# Nanobody substitutions at the interface with a DUF1801 protein

The target was a bacterial DUF1801 domain-containing protein.

Target sequence: MTTDAVAALLEDIRVLGENQHQLVQTVRMHLCHLFPAIKEEVKYGGIVFSQDGPFCGVYAYTQHVSVELSQGAKIRDAWGFLQGSGQFRRHLKLRCMADVAQQHLDDYLLLAYQATKH

Starting nanobody, numbered sequentially along the chain: QVQLQESGGGLVQAGGSLRLSCAASGRTSSIGAMGWFRQAPGKEREFVAAISRSGRITKYVDSVKGRFTISRDNSKNTVYLEMNSLKPEDTAVYYCGALLIGTTNPKRASEYAYWGQGTQVTVSS

Backbone model:
Amino acid sequence: MTTDAVAALLEDIRVLGENQHQLVQTVRMHLCHLFPAIKEEVKYGGIVFSQDGPFCGVYAYTQHVSVELSQGAKIRDAWGFLQGSGQFRRHLKLRCMADVAQQHLDDYLLLAYQATKH
Amino acid sequence: QVQLQESGGGLVQAGGSLRLSCAASGRTSSIGAMGWFRQAPGKEREFVAAISRSGRITKYVDSVKGRFTISRDNSKNTVYLEMNSLKPEDTAVYYCGALLIGTTNPKRASEYAYWGQGTQVTVSS
């Protein structure tokens, strides 16, 4: 499941912050649960997730973790947590563990996958 | 196992600079983040700076930000601490430490698996 490159990136994230490390690991666990055959690879300083093509990524920053949704602009944003203004991409900002449930991460991950199928 | 050897300490006037080195040998593939700590007489060993295994992520204690730079050269298994604008309160024995891969908190001395012998830095007025 975890490649050498992903493991190396996680070691960097530990130094960045324990909160960011926890959040990244939690996002990875949710994705593996929702999509058991999902693939991970390190790109652009984060982890890109693919099933039948890439559909999201997770990126750790100094004050938050961003979950980027490749076709997020296609998602009808019922809860209003999507950020970004580009043509295709949207993202969630997770600052603490409570945000995982409060921002409906699992729902957005499922929608993000579906958005790449249209 | 892993051996760490510090060098580069010495006596310097306030405002001066020193560059500390920490060479790692042995089973270096098991090393994750590395850090610098310092200990003044009668005080606990305190965190100064840490650098991730890749060298891309660094942390500093607030009192040294903007004055000290940590870096590493993985081809030489060596970590550096460039110390500029030194102050008398920087006087201490500086210790290099290594965390094993998977260890969680680079600011906590008790998490470090290996330590060097220390190098004295003395900053005079």

All structures and changes in binding were computed, and none was checked by experiment.

## The CDR3 loop

The first mutant carried T104Y in the nanobody's CDR3. The old threonine had no assignable contacts, since the starting design lacked a reliable pose. Computed binding went up sharply, and this mutant became the baseline. The tyrosine hydrogen-bonded to target R14 and H21 and packed against both, as well as E18. Its ring probably supplied a broad surface while holding a hydroxyl within reach of polar partners.

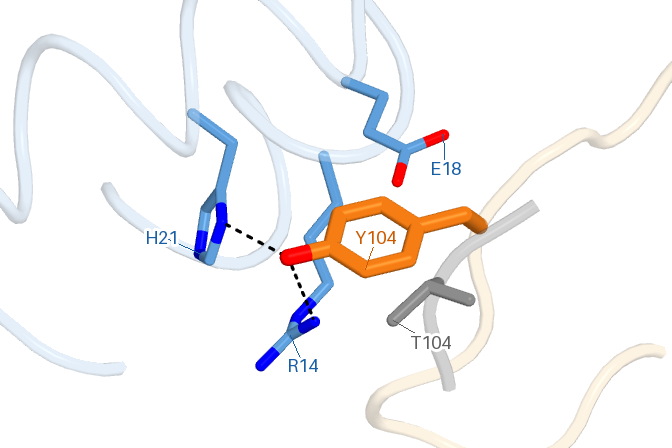
T104Y with target R14, E18 and H21; close-ups show old side chains in gray, new ones in orange and target residues in blue. In every panel, a dashed line is a polar contact in that particular model; a bond that most other predictions lack is treated as absent in the text.

The next mutant combined I57V in CDR2 with Y104K. I57 had rested on target D12, V15 and L16, and Y104 on R14, E18 and H21. The modelled interaction got weaker. Valine kept the same partners and nanobody P106 gained contact with target V15, but lysine only grazed R14 and E18, making the lost tyrosine the likelier cause.

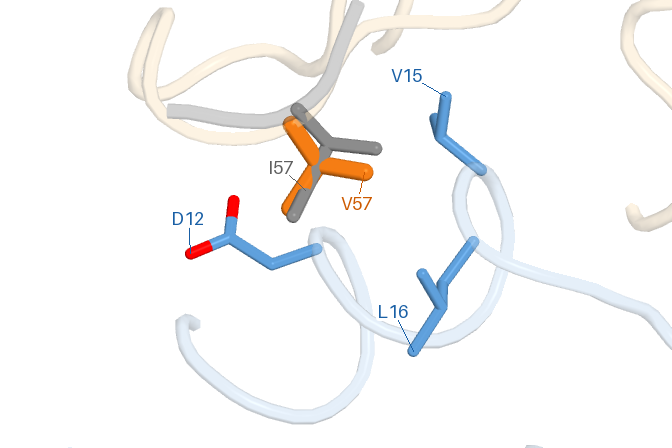
I57V with target D12, V15 and L16.

G102H was paired with Y104L, replacing a glycine whose backbone hydrogen-bonded to target E11 and R14, along with the tyrosine beside R14 and H21. Computed binding fell steeply, and no dependable pose remained. Histidine may have crowded the close backbone approach, and leucine lacked the tyrosine's hydroxyl.

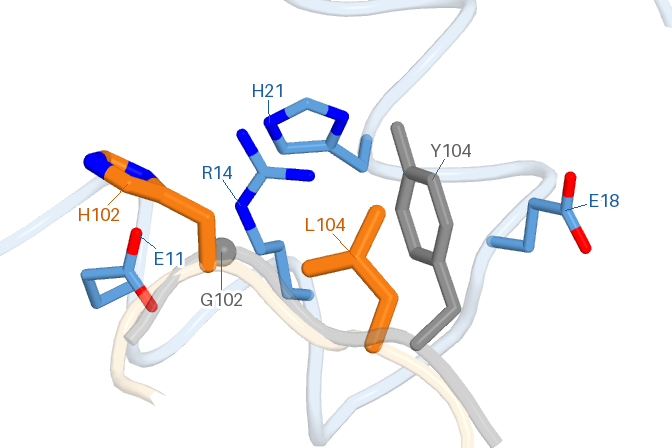
G102H and Y104L laid onto the baseline pose, with target E11, R14, E18 and H21.

## The target's D12 and R14 patches

S54T in CDR2 came with E111S in CDR3. S54 had hydrogen-bonded to target D12, whereas E111 had no persistent contact. The modelled interaction got much stronger, and both substitutions entered the baseline. T54 kept that bond, added one through its backbone and packed on D12. Nanobody R53 gained contacts with target E11 and D12, and R56 with target L9. Threonine's extra methyl may have settled the loop, although S111, still without steady contact, could have helped by removing a negative charge from a binder facing an acidic patch.

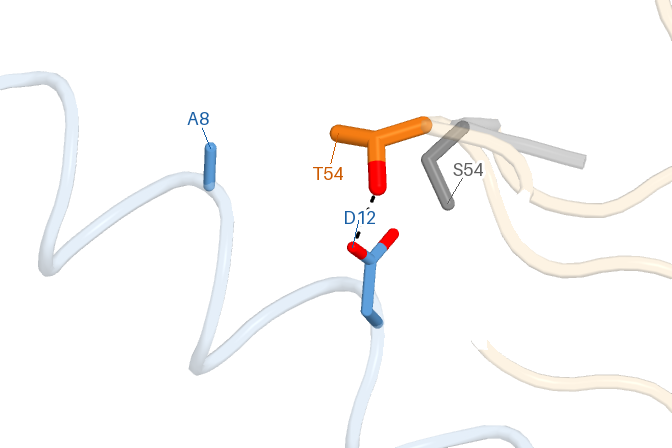
S54T with target A8 and D12.

T54S and Y104T together restored two starting residues, altering the threonine on target D12 and the tyrosine spanning R14, G17, E18 and H21. Computed binding went far down. S54 kept only a hydrogen bond to D12, T104 merely packed on R14, and the recently gained R53 and R56 contacts disappeared. S111 evidently could not sustain them without those two residues.

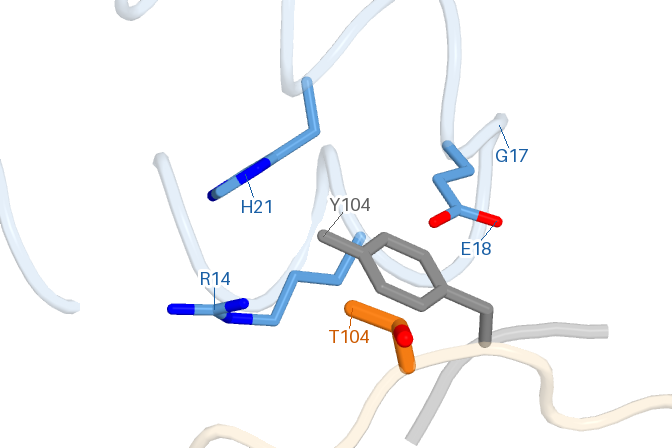
Y104T with target R14, G17, E18 and H21.

Another mutant combined R53I and T54Y. R53 had packed on target E11, and both old residues had hydrogen-bonded to D12. The modelled interaction became much weaker, with no credible pose. Losing a positive charge near these acidic residues, or forcing a ring into threonine's space, could each have been responsible.

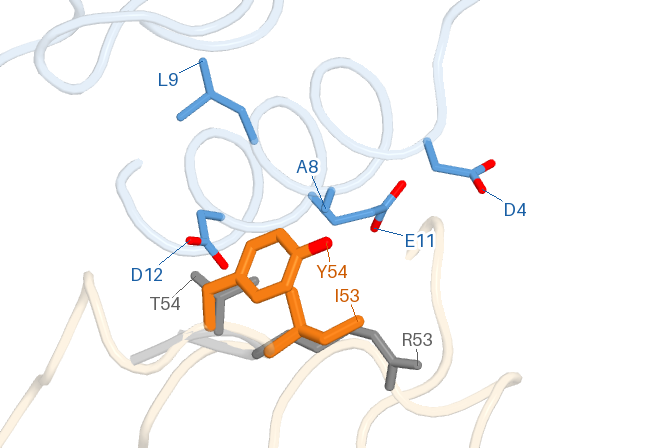
R53I and T54Y with target D4, A8, L9, E11 and D12.

Y104S alone replaced the tyrosine bonded to target R14 and H21. Computed binding went down. Serine formed a hydrogen bond to target E18 but retained none of the packing, suggesting that a hydroxyl needed the ring's reach and surface to be fully useful.

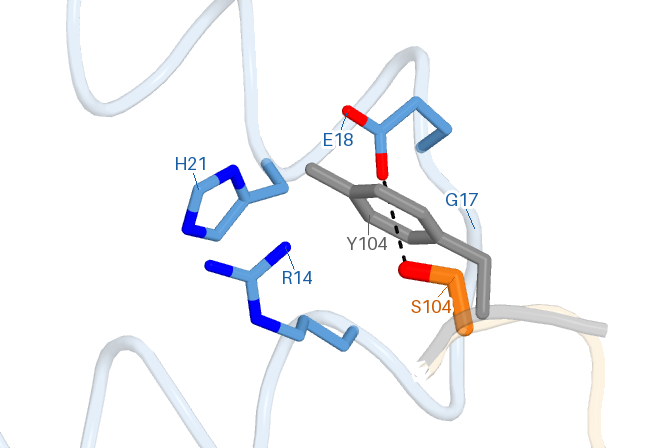
Y104S with target R14, G17, E18 and H21.

## CDR2 along the target helix

T54I and R56N changed two partners of target D12: the hydrogen-bonding threonine, and an arginine that formed a salt bridge with it and packed on target L9. A large drop in computed binding followed. The nanobody adopted a different pose, with I54 against target Y44 and Y59, and N56 touching target G45, A60 and Y61. Removing both hydroxyl and charge probably undid the hold on D12.

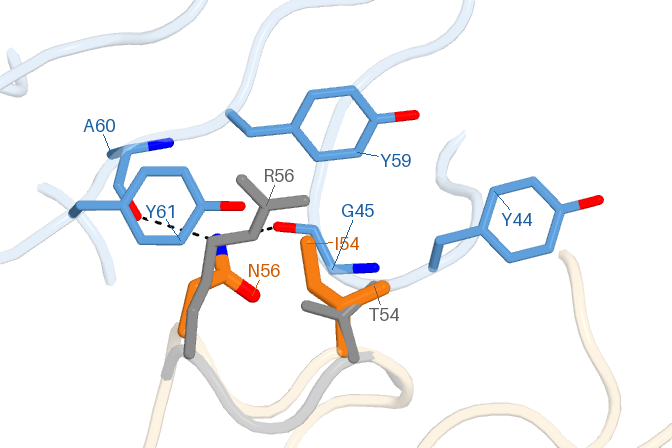
T54I and R56N with target Y44, G45, Y59, A60 and Y61, the baseline nanobody laid onto the mutant's pose.

K59W replaced a CDR2 lysine that packed on target V15 and L16 and hydrogen-bonded to their backbone. The modelled interaction weakened greatly, leaving no trustworthy pose. The rigid indole may have been too bulky for the end of this helix.

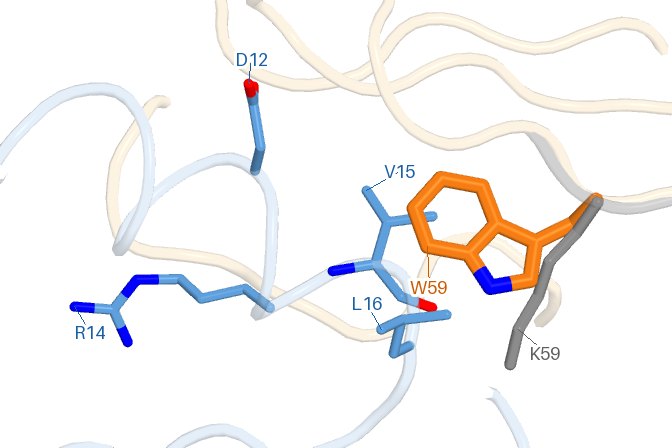
K59W laid onto the baseline pose, with target D12, R14, V15 and L16.

R56K and Y104K exchanged the arginine on target L9 and D12 and the tyrosine on R14 and H21. Computed binding went down heavily, and the pose could not be assigned. Lysine preserved the charge at 56 but not arginine's flat bonding group, and at 104 it may have been repelled by R14. Their effects could not be separated.

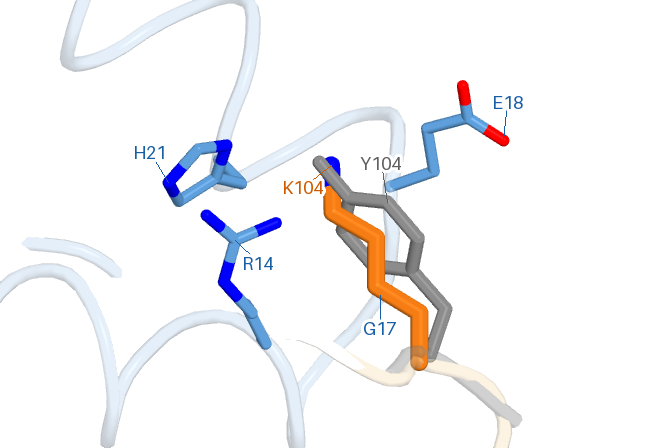
Y104K laid onto the baseline pose, with target R14, G17, E18 and H21.

## The hydrophobic patch at target V15 and L16

I57L was combined with K59M. I57 had packed on target D12, I13, V15 and L16, and K59 had bonded to the backbone of the last two. The modelled interaction got stronger, and both substitutions were carried forward. L57 retained D12, V15 and L16, while M59 only brushed V15. These sparser contacts did not explain the gain, though methionine may have avoided the cost of partly burying a charge.

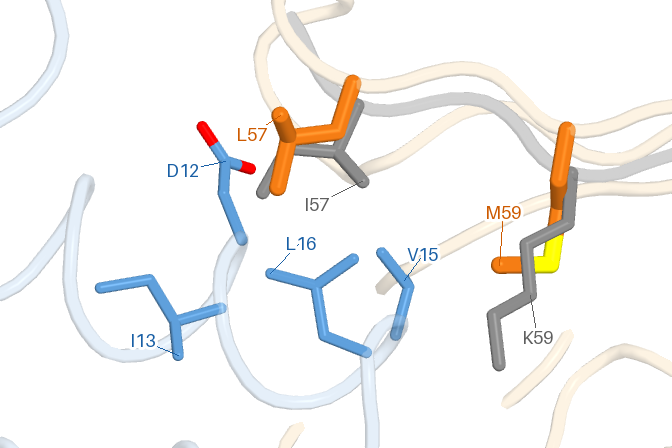
I57L and K59M with target D12, I13, V15 and L16.

L57I then reverted the leucine lying on target D12, V15 and L16. Computed binding was essentially unchanged, so the baseline kept leucine. Isoleucine regained target I13, and nanobody M59 packed on L16. The two isomers appeared interchangeable here, pointing to K59M as the source of the preceding gain.

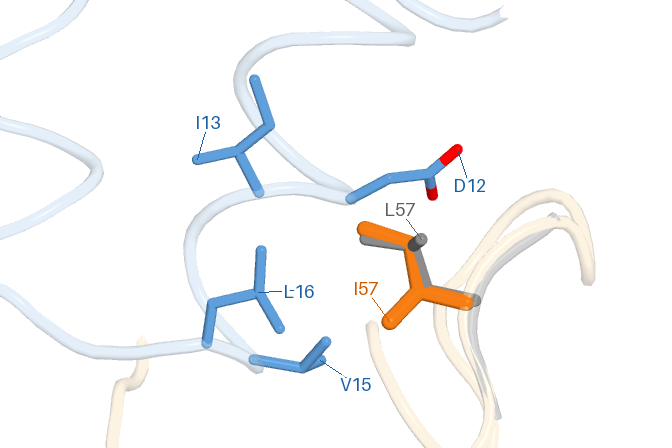
L57I with target D12, I13, V15 and L16.

## Contacts around target E11 and D12

L57I was also tried with I101L in CDR3, where the isoleucine had packed on target E11 while L57 covered D12, V15 and L16. The modelled interaction got far weaker. The pose shifted, I57 touched only D12 and L16, and L101 had no lasting contact. Because L57I alone had been neutral, suspicion fell on I101L.

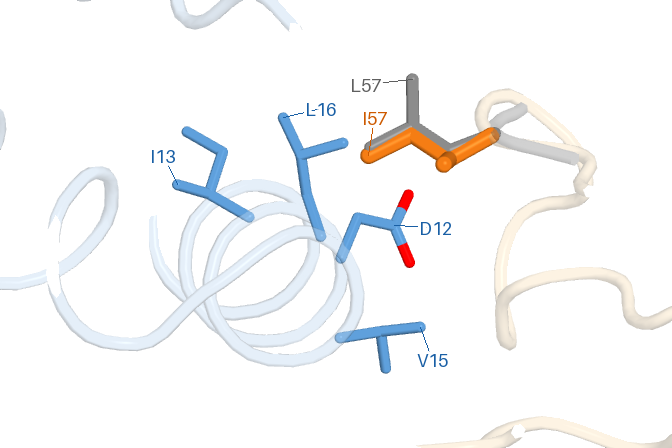
L57I with target D12, I13, V15 and L16.

I101L by itself changed only the side chain resting on target E11. Computed binding dropped sharply, and no reliable pose emerged. One lost contact hardly explained so large an effect; isoleucine's branch near the backbone may also have shaped CDR3.

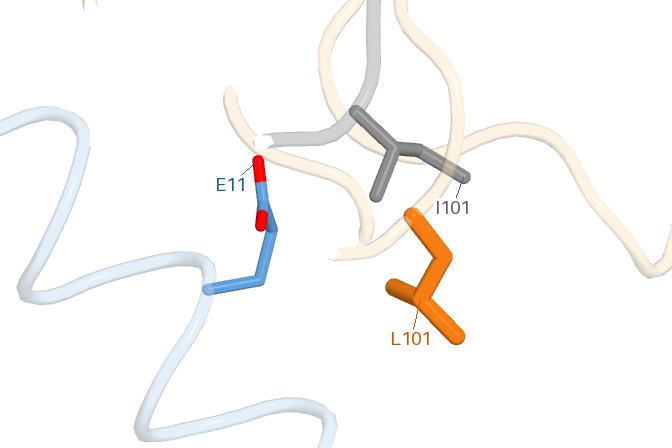
I101L with target E11.

T54K and R56Y replaced the threonine hydrogen-bonded to target D12 and the arginine salt-bridged to it. The modelled interaction was much weaker, without a well-defined pose. Lysine was probably too long to reproduce threonine's close fit, and tyrosine could not form the salt bridge.

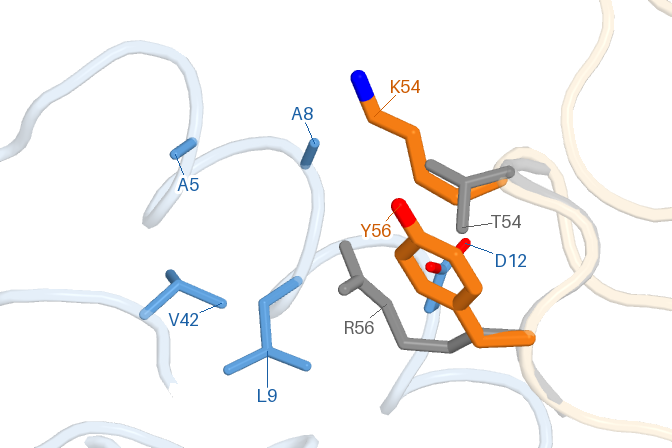
T54K and R56Y laid onto the baseline pose, with target A5, A8, L9, D12 and V42.

## The overall interface

The best design carried S54T, I57L, K59M, T104Y and E111S. Its computed binding was far above that of the start, and its interface was predicted with confidence.

Final nanobody: QVQLQESGGGLVQAGGSLRLSCAASGRTSSIGAMGWFRQAPGKEREFVAAISRTGRLTMYVDSVKGRFTISRDNSKNTVYLEMNSLKPEDTAVYYCGALLIGTYNPKRASSYAYWGQGTQVTVSS

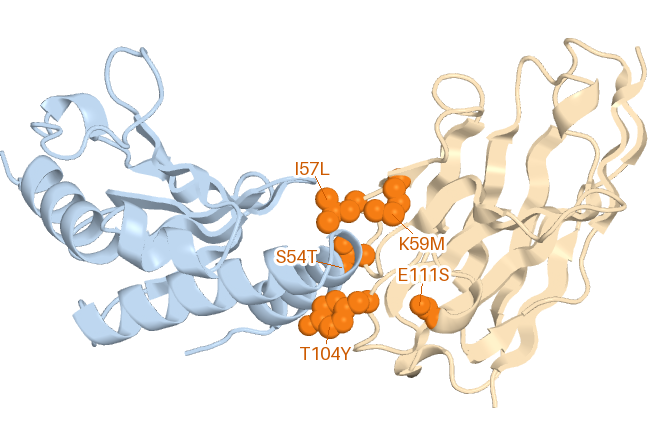
The final complex, with the target in pale blue, the nanobody in pale orange and side chains differing from the start as orange spheres.

The predictions favored surrounding target D12 with CDR2 hydrogen bonds from S52, the R53 backbone and a compact T54, plus a salt bridge from R56. Target V15 and L16 suited leucine or isoleucine at nanobody position 57, with P106 also covering V15 and methionine preferred to lysine at 59. In CDR3, the models favored I101 and the G102 backbone against target E11, and a tyrosine at 104 to both pack and hydrogen-bond at R14 and H21.

The clearest substitutions to avoid, each tested alone, were tryptophan at 59, leucine at 101 and serine at 104. Larger residues at 54 or 102, replacement of R53 or R56, and lysine or leucine at 104 also accompanied weaker predicted binding, but only in combination with other changes.